# Editing a minibinder against a frog superoxide dismutase

The target is a protein annotated as superoxide dismutase from Anura, the frogs and toads. Its binding site is mostly helical, mixing hydrophobic patches with arginines, lysines and histidines. All structures and binding effects here are computed predictions, not experimental findings.

Target sequence: MADLTAADIENINEIWCKIYANPEESGKTVVIRLFTTYPQTKVYFKNLKNIATLEEMQVNPGIRAHGKRVMGALNQVIQNLNDWEVVSSALTHLAQRHQDVHKVGVNNFQLLFLVILTIFKEALGADFTPEHCKSWEKLFSITYNFLDSCYTKSDS

Starting binder, 91 residues: SSSLSAALLEIFAFLMMDSLDKLAYYAEEAENGEDDAEEAAAYRRRFERYMKRSFSKEEIELFIEFFEENFPDEVDPAMLEILREIAARAQ

The two are predicted to dock like this:
Amino acid sequence: MADLTAADIENINEIWCKIYANPEESGKTVVIRLFTTYPQTKVYFKNLKNIATLEEMQVNPGIRAHGKRVMGALNQVIQNLNDWEVVSSALTHLAQRHQDVHKVGVNNFQLLFLVILTIFKEALGADFTPEHCKSWEKLFSITYNFLDSCYTKSDS
Amino acid sequence: SSSLSAALLEIFAFLMMDSLDKLAYYAEEAENGEDDAEEAAAYRRRFERYMKRSFSKEEIELFIEFFEENFPDEVDPAMLEILREIAARAQ
Repeated sequence: MADLTAADIENINEIWCKIYANPEESGKTVVIRLFTTYPQTKVYFKNLKNIATLEEMQVNPGIRAHGKRVMGALNQVIQNLNDWEVVSSALTHLAQRHQDVHKVGVNNFQLLFLVILTIFKEALGADFTPEHCKSWEKLFSITYNFLDSCYTKSDS
Repeated sequence: SSSLSAALLEIFAFLMMDSLDKLAYYAEEAENGEDDAEEAAAYRRRFERYMKRSFSKEEIELFIEFFEENFPDEVDPAMLEILREIAARAQ
């Protein structure tokens, strides 16, 4: 995170503390929006039953659990933005697991990041300023580029 | 680098729970048919390879302890047993 300034980190934390006030609800909202906006992502979640409709998703305990886990992991990354060893190790293993175990392409992280930004704008309105948005976009750009660099170039 | 920090332990544990949920799903589905059994075996082999490549025996044991202490109702005991088997083979 060498490219994040202190002001970027302050902007990121200011927004994050509001979102992480309720990680189960925030996480559920993110996962549901990912599935409704990009339904092709549901193919990676065969283990989640009864997610065909929005109404089913809203009460699905697996979506709630997955969303909470995603938000918890992201919280630890955000708490450690000044520690490149922590962040780079987390992202390397995230990429390796998604590529090698789940068989999920790196572009799916970009879809997730777009969903998160959309939710921040909707949930926070005027409190999510252009300066906040720039800092979060910078974080997601750095993160995506690093994840992409961790994926092997496939001939198969 | 050589050991897990508390932050990394938590990050990896949260993300690993999704892999364990999928592992449990495939184990149940394998009881239903030959095609599901092949998919389950393939997923399990990829998971085991990743774990052995990525973590020492001691680190895998830390994950097991973390799950037992913090998420006793969320992680299938059969999946923790798979982690114990992987750790034992890391000797």

Each mutant is made from, and compared with, the best design so far, called the reference. Edited residues always belong to the binder.

## 1. Glutamate in place of Phe14

Phe14, in the first helix, rests against target Arg69, Gly72 and Ala73. Does glutamate here hurt binding?

Result: Yes, predicted binding suffers. Glu14 only grazes target Arg69 and Ala73, and binder Ser19 loses its hydrogen bond to target His102. This patch probably prefers a nonpolar partner, despite its arginine.

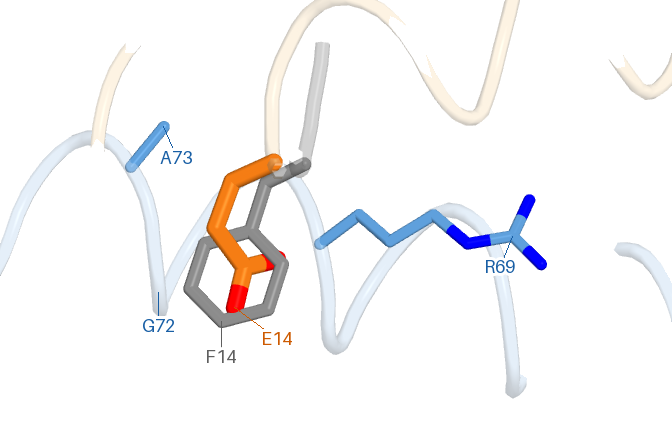
Glutamate (orange) in place of Phe14 (gray), with target Arg69, Gly72 and Ala73 (blue). Only one of the repeated predictions is pictured each time, with dashes for its possible hydrogen bonds; some don't hold up in repeat predictions, and the text doesn't count them.

## 2. Leucine in place of Glu10

Glu10, in the first helix, touches and hydrogen-bonds to target Gln76. What does leucine mean for binding?

Result: Predicted binding is about the same, and the reference stays. Leu10 keeps the contact without the hydrogen bond, suggesting that this bond adds little.

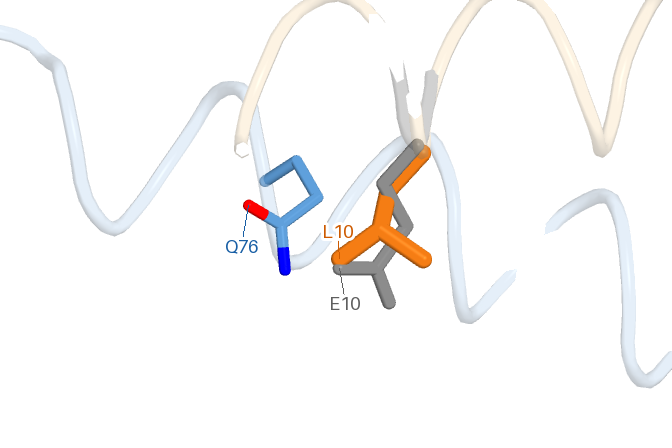
Leucine in place of Glu10, with target Gln76.

## 3. Serine in place of Ala7

Ala7, in the first helix, brushes target Gln76, Asn80 and Val86. Is the binder improved by serine?

Result: It appears not; modelled binding worsens. Ser7 makes no lasting contact, and binder Asp18 loses its hydrogen bond to target His66. Serine's lower helix propensity may contribute.

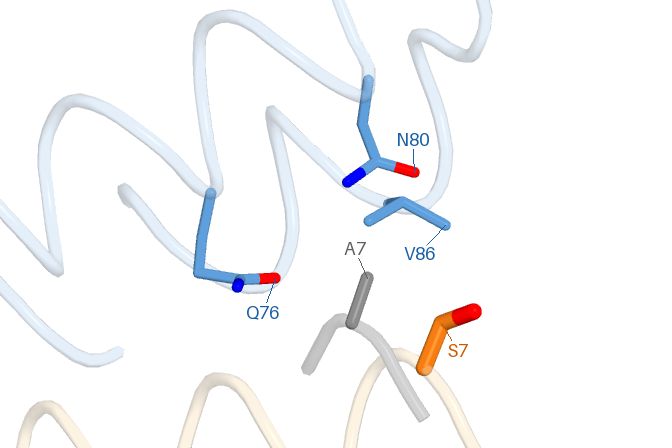
Serine in place of Ala7, with target Gln76, Asn80 and Val86.

## 4. Tyrosine in place of Arg46

Arg46, in the second helix, hydrogen-bonds to the backbone of target Asp100 and Val101 and lies against the target's similarly charged Lys103. Does tyrosine hurt binding?

Result: Yes, binding is predicted to suffer. Tyr46 touches target Val101 and Lys103 but lacks the backbone bonds, which apparently matter more than relief from charge repulsion.

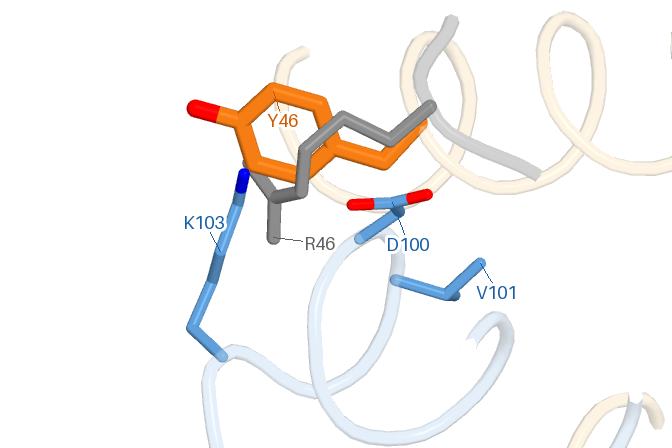
Tyrosine in place of Arg46, with target Asp100, Val101 and Lys103.

## 5. Valine in place of Leu8

Leu8, in the first helix, covers target Val86, Ser89 and Ala90. What is the binding consequence of valine?

Result: Reduced predicted binding. Val8 reaches only target Val86, and binder Phe12 slips off target Ser89. The shorter side chain probably leaves this patch underfilled.

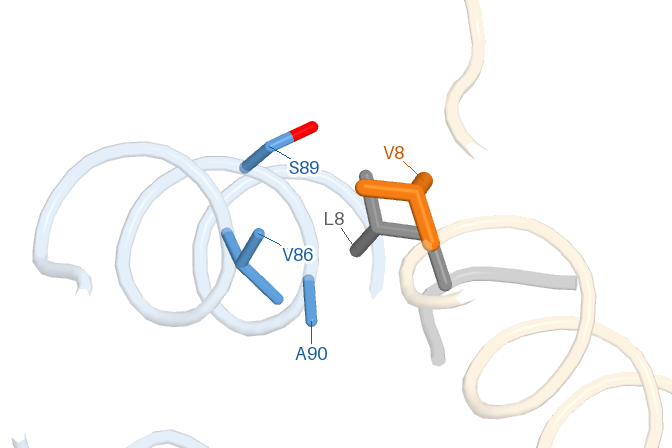
Valine in place of Leu8, with target Val86, Ser89 and Ala90.

## 6. Aspartate in place of Met17

Met17, in the first helix, leans on target Arg69. Does aspartate improve the binder?

Result: It appears not; computed binding weakens. Asp17 keeps the contact and adds a salt bridge, but binder Leu8 loses target Val86 and Ser89, and binder Phe12 also leaves that serine. The new charge pair may not repay the lost packing.

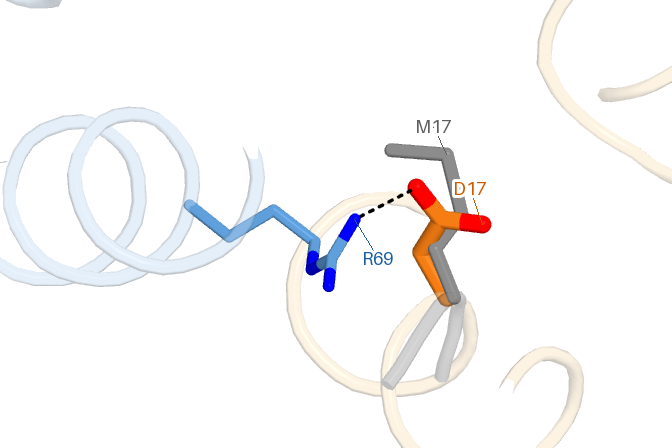
Aspartate in place of Met17, with target Arg69.

## 7. Glutamine in place of Glu74

Glu74, in a loop, forms a salt bridge with target Arg69. Does glutamine harm binding?

Result: Yes, predicted binding drops. Gln74 has no stable contact with the target, although binder Tyr25 picks up target Lys49. Losing the charge attraction is the likely cost.

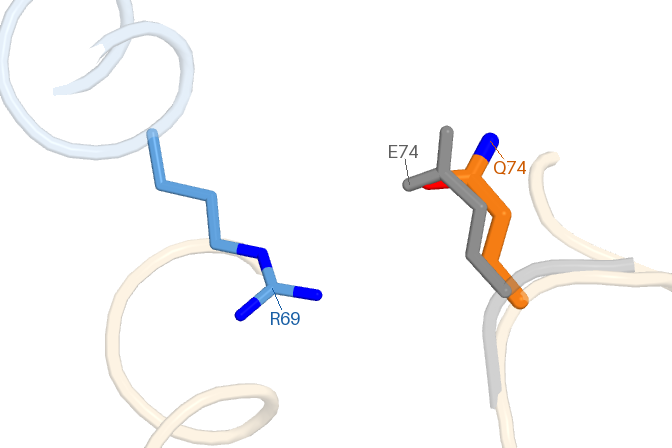
Glutamine in place of Glu74, with target Arg69.

## 8. Valine in place of Leu8, glutamine in place of Ser54

Leu8 covers target Val86, Ser89 and Ala90, while Ser54, in the second helix, skims target His93 and Gln96. How do valine and glutamine together affect binding?

Result: Greatly reduced predicted binding. Val8 again reaches only target Val86, while Gln54 meets target His93 and hydrogen-bonds to target Gln96. The loss exceeds that of mutant 5, suggesting that Gln54 adds harm alongside Val8, though its contacts do not explain why.

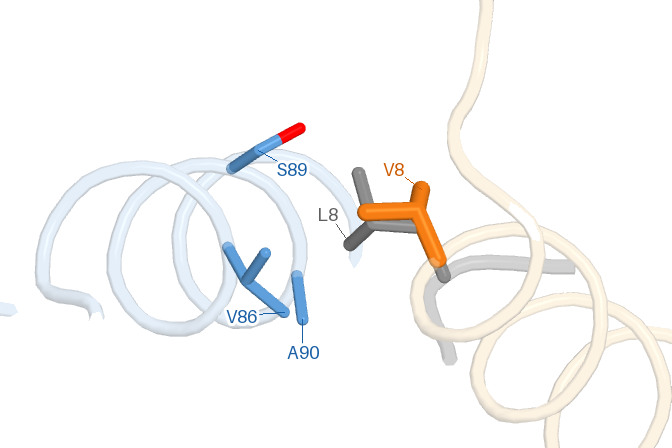
Valine in place of Leu8, with target Val86, Ser89 and Ala90.

## 9. Histidine in place of Ser19, threonine in place of Ser54

Ser19, in the first helix, hydrogen-bonds to target His102, and Ser54 lightly touches target His93 and Gln96. Is the binder improved by this pair of edits?

Result: It appears not; predicted binding worsens. His19 hydrogen-bonds to target Arg97 and presses against target Arg97, Val101 and His102, while Thr54 grazes target His93. The added contacts do not explain the loss, and neither edit can be singled out.

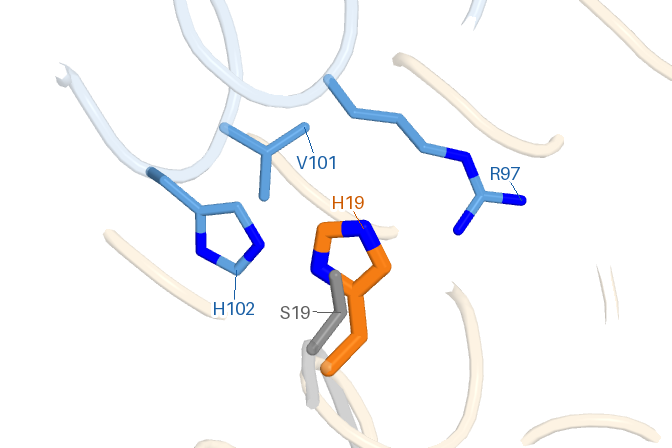
Histidine in place of Ser19, with target Arg97, Val101 and His102.

## 10. Asparagine in place of Ser5

Ser5, in the opening loop, just reaches target Val86. Does asparagine hurt binding?

Result: No, it is predicted to be essentially neutral. Asn5 makes the same glancing contact, probably too peripheral to matter. The starting design remains the reference.

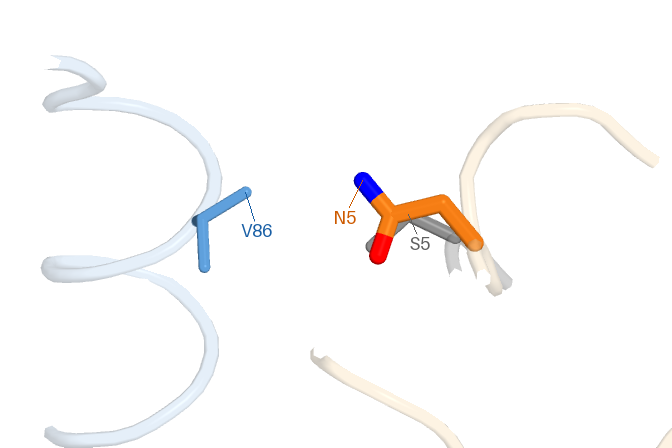
Asparagine in place of Ser5, with target Val86.

## 11. Phenylalanine in place of Tyr43

Tyr43, in the second helix, rests on target Val101 and hydrogen-bonds to target His102. What does phenylalanine do to binding?

Result: Enhanced predicted binding, and this mutant becomes the reference. Phe43 lies against both residues, while binder Lys22 now touches and hydrogen-bonds to target His102. Removing the hydroxyl may let ring and lysine settle around the histidine.

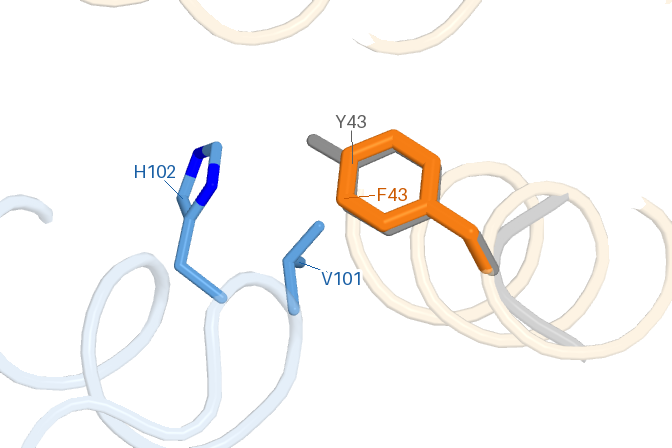
Phenylalanine in place of Tyr43, with target Val101 and His102.

## 12. Phenylalanine in place of Leu15

Leu15, in the first helix, contacts target Ala73 and Leu94. Is the binder improved by phenylalanine?

Result: It appears not; modelled binding worsens. Phe15 keeps those partners and adds target Arg97. The contacts offer no clear cause, though the ring may fit awkwardly in these surroundings.

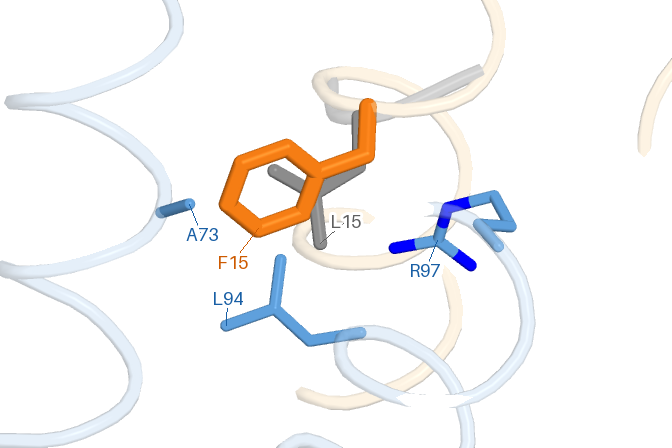
Phenylalanine in place of Leu15, with target Ala73, Leu94 and Arg97.

## 13. Serine in place of Phe55

Phe55, in the loop after the second helix, sits against target His93. Does serine hurt binding?

Result: Yes, predicted binding suffers badly. Ser55 holds no steady contact, binder Phe12 loses target Ser89 and Ala90, and binder Leu15 loses target Ala73. The ring probably braces the first helix as well as covering the histidine.

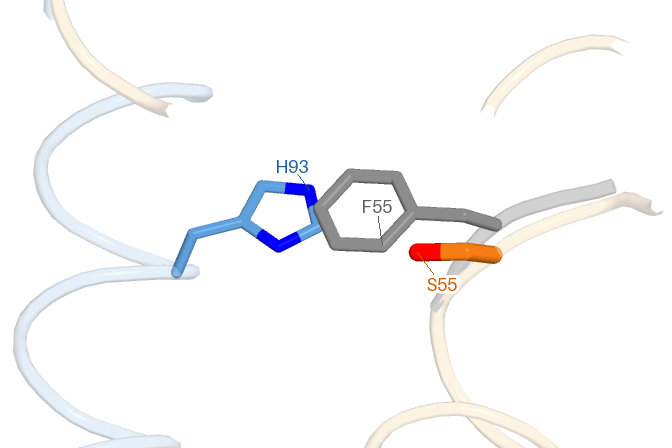
Serine in place of Phe55, with target His93.

## 14. Leucine in place of Phe14

Phe14 lies across target Arg69, Gly72 and Ala73. What is the binding consequence of leucine?

Result: Enhanced computed binding, making this the new reference. Leu14 retains target Arg69 and Gly72, while binder Leu15 loses target Leu94 and binder Lys22 loses its hydrogen bond to target His102. These losses do not explain the gain; leucine may fit more comfortably while remaining nonpolar, unlike glutamate.

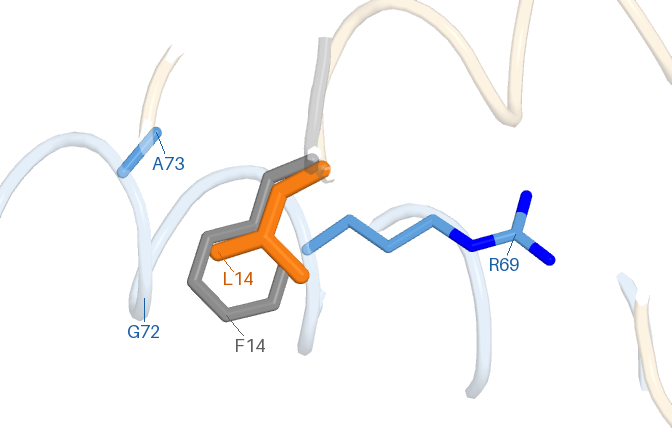
Leucine in place of Phe14, with target Arg69, Gly72 and Ala73.

## 15. Valine in place of Lys22

Lys22, in the first helix, hydrogen-bonds to the backbone of target Tyr44 and touches target His102. Does valine harm binding?

Result: No, the prediction is essentially neutral, and the reference stays. Val22 only brushes target Asn47 and His102, so the lysine's contacts seem to bring little net benefit.

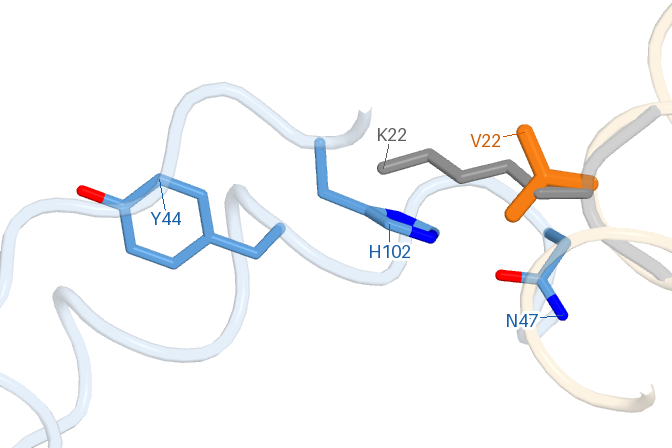
Valine in place of Lys22, with target Tyr44, Asn47 and His102.

## 16. Phenylalanine in place of Leu15, beside Leu14

With binder Leu14 present, Leu15 rests only on target Ala73. Does phenylalanine hurt binding in this setting?

Result: Yes, predicted binding falls. Phe15 contacts target Ala73, Leu94 and Arg97, and its backbone hydrogen-bonds to that arginine. Binder Leu14 gains target Ala73 as binder Ile11 loses it, hinting that accommodating the ring has a cost.

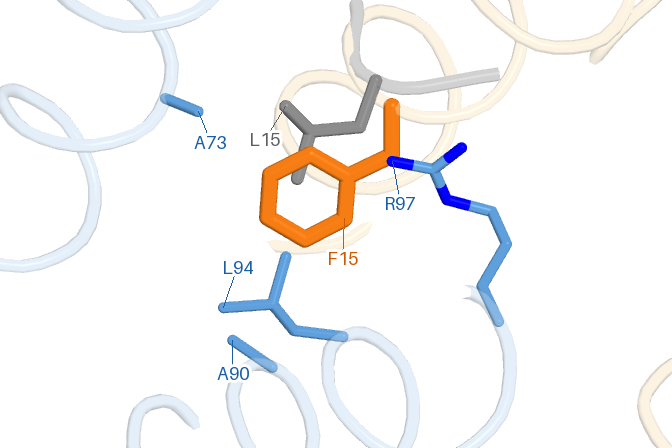
Phenylalanine in place of Leu15, with target Ala73, Ala90, Leu94 and Arg97.

## 17. Phenylalanine in place of Leu15, aspartate in place of Ser19

Leu15 touches target Ala73, and Ser19, a helical turn away, hydrogen-bonds to target His102. How does this pair of edits affect binding?

Result: Enhanced predicted binding, and both edits enter the reference. Phe15 makes the same contacts as in mutant 16, while Asp19 keeps the histidine bond and adds a salt bridge to target Arg97. Binder Lys22 regains its hydrogen bond to target His102, and binder Glu74 loses its bridge to target Arg69.

Adding Asp19 thus turns the Phe15 loss into a gain, perhaps by balancing the arginine's charge beside the ring. Whether Asp19 would help without Phe15 is untested.

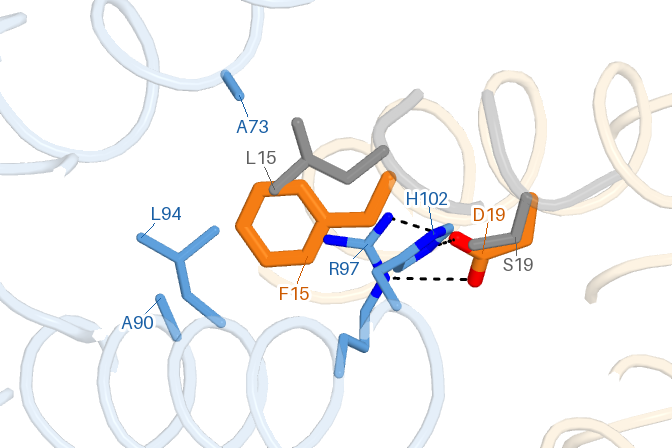
Phenylalanine in place of Leu15 and aspartate in place of Ser19, with target Ala73, Ala90, Leu94, Arg97 and His102.

## 18. Valine in place of Lys22, alongside Phe15 and Asp19

Lys22 now hydrogen-bonds to target His102 as well as the backbone of target Tyr44. Is this binder improved by valine?

Result: It appears not; predicted binding hardly changes, and lysine stays. Val22 touches target His102 without those bonds, while binder Glu29 gains a salt bridge to target Lys49. The lysine again seems dispensable.

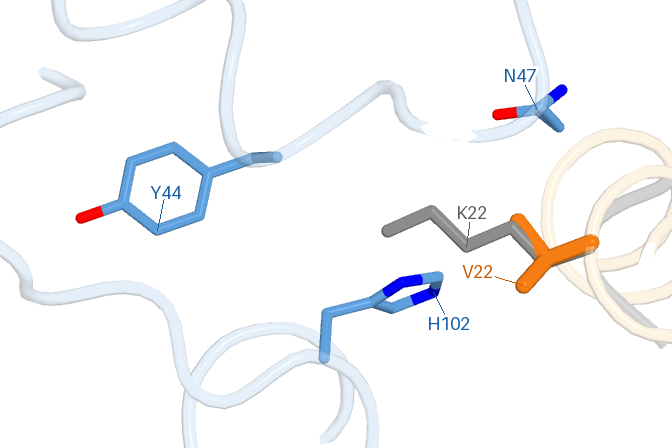
Valine in place of Lys22, with target Tyr44, Asn47 and His102.

## The resulting design

The best design is mutant 17, which carries Leu14, Phe15, Asp19 and Phe43. It is predicted to bind far better than the starting binder, and its interface is modelled with confidence.

Final sequence: SSSLSAALLEIFALFMMDDLDKLAYYAEEAENGEDDAEEAAAFRRRFERYMKRSFSKEEIELFIEFFEENFPDEVDPAMLEILREIAARAQ

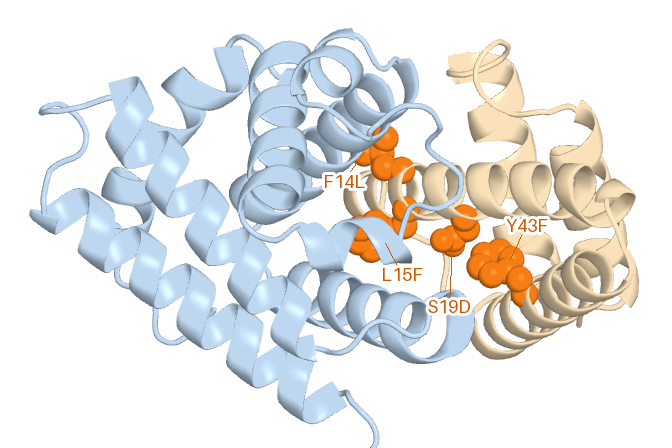
The final complex, with the target pale blue, the binder pale orange and the side chains that differ from the start as orange spheres.

## What this target wants from a binder

The predictions favor a nonpolar face on the binder's first helix. Leucine at 8 spans target Val86, Ser89 and Ala90, and leucine at 14 suits the patch around target Gly72. Binder Ile11 and Phe12, never edited, complete this face. Elsewhere, phenylalanine is favored at 43, against target Val101 and His102, and at 55, against target His93.

They also favor well-placed charges. Binder Asp19 pairs with target Arg97, and phenylalanine at 15 comes out ahead only in its company. The binder's unedited Asp18 and Asp21 pair with target Arg69, while binder Arg46 holds the backbone of target Asp100 and Val101. Binder positions 5, 10 and 22 tolerate the replacements tried.

The predictions argue against serine at binder positions 7 or 55, valine at 8, glutamate at 14, aspartate at 17 and tyrosine at 46. Neutralizing binder Glu74 is also unfavorable in the starting design, although its salt bridge is absent from the final one. Extra contacts alone do not ensure better predicted binding, so weigh each against the packing it may disturb.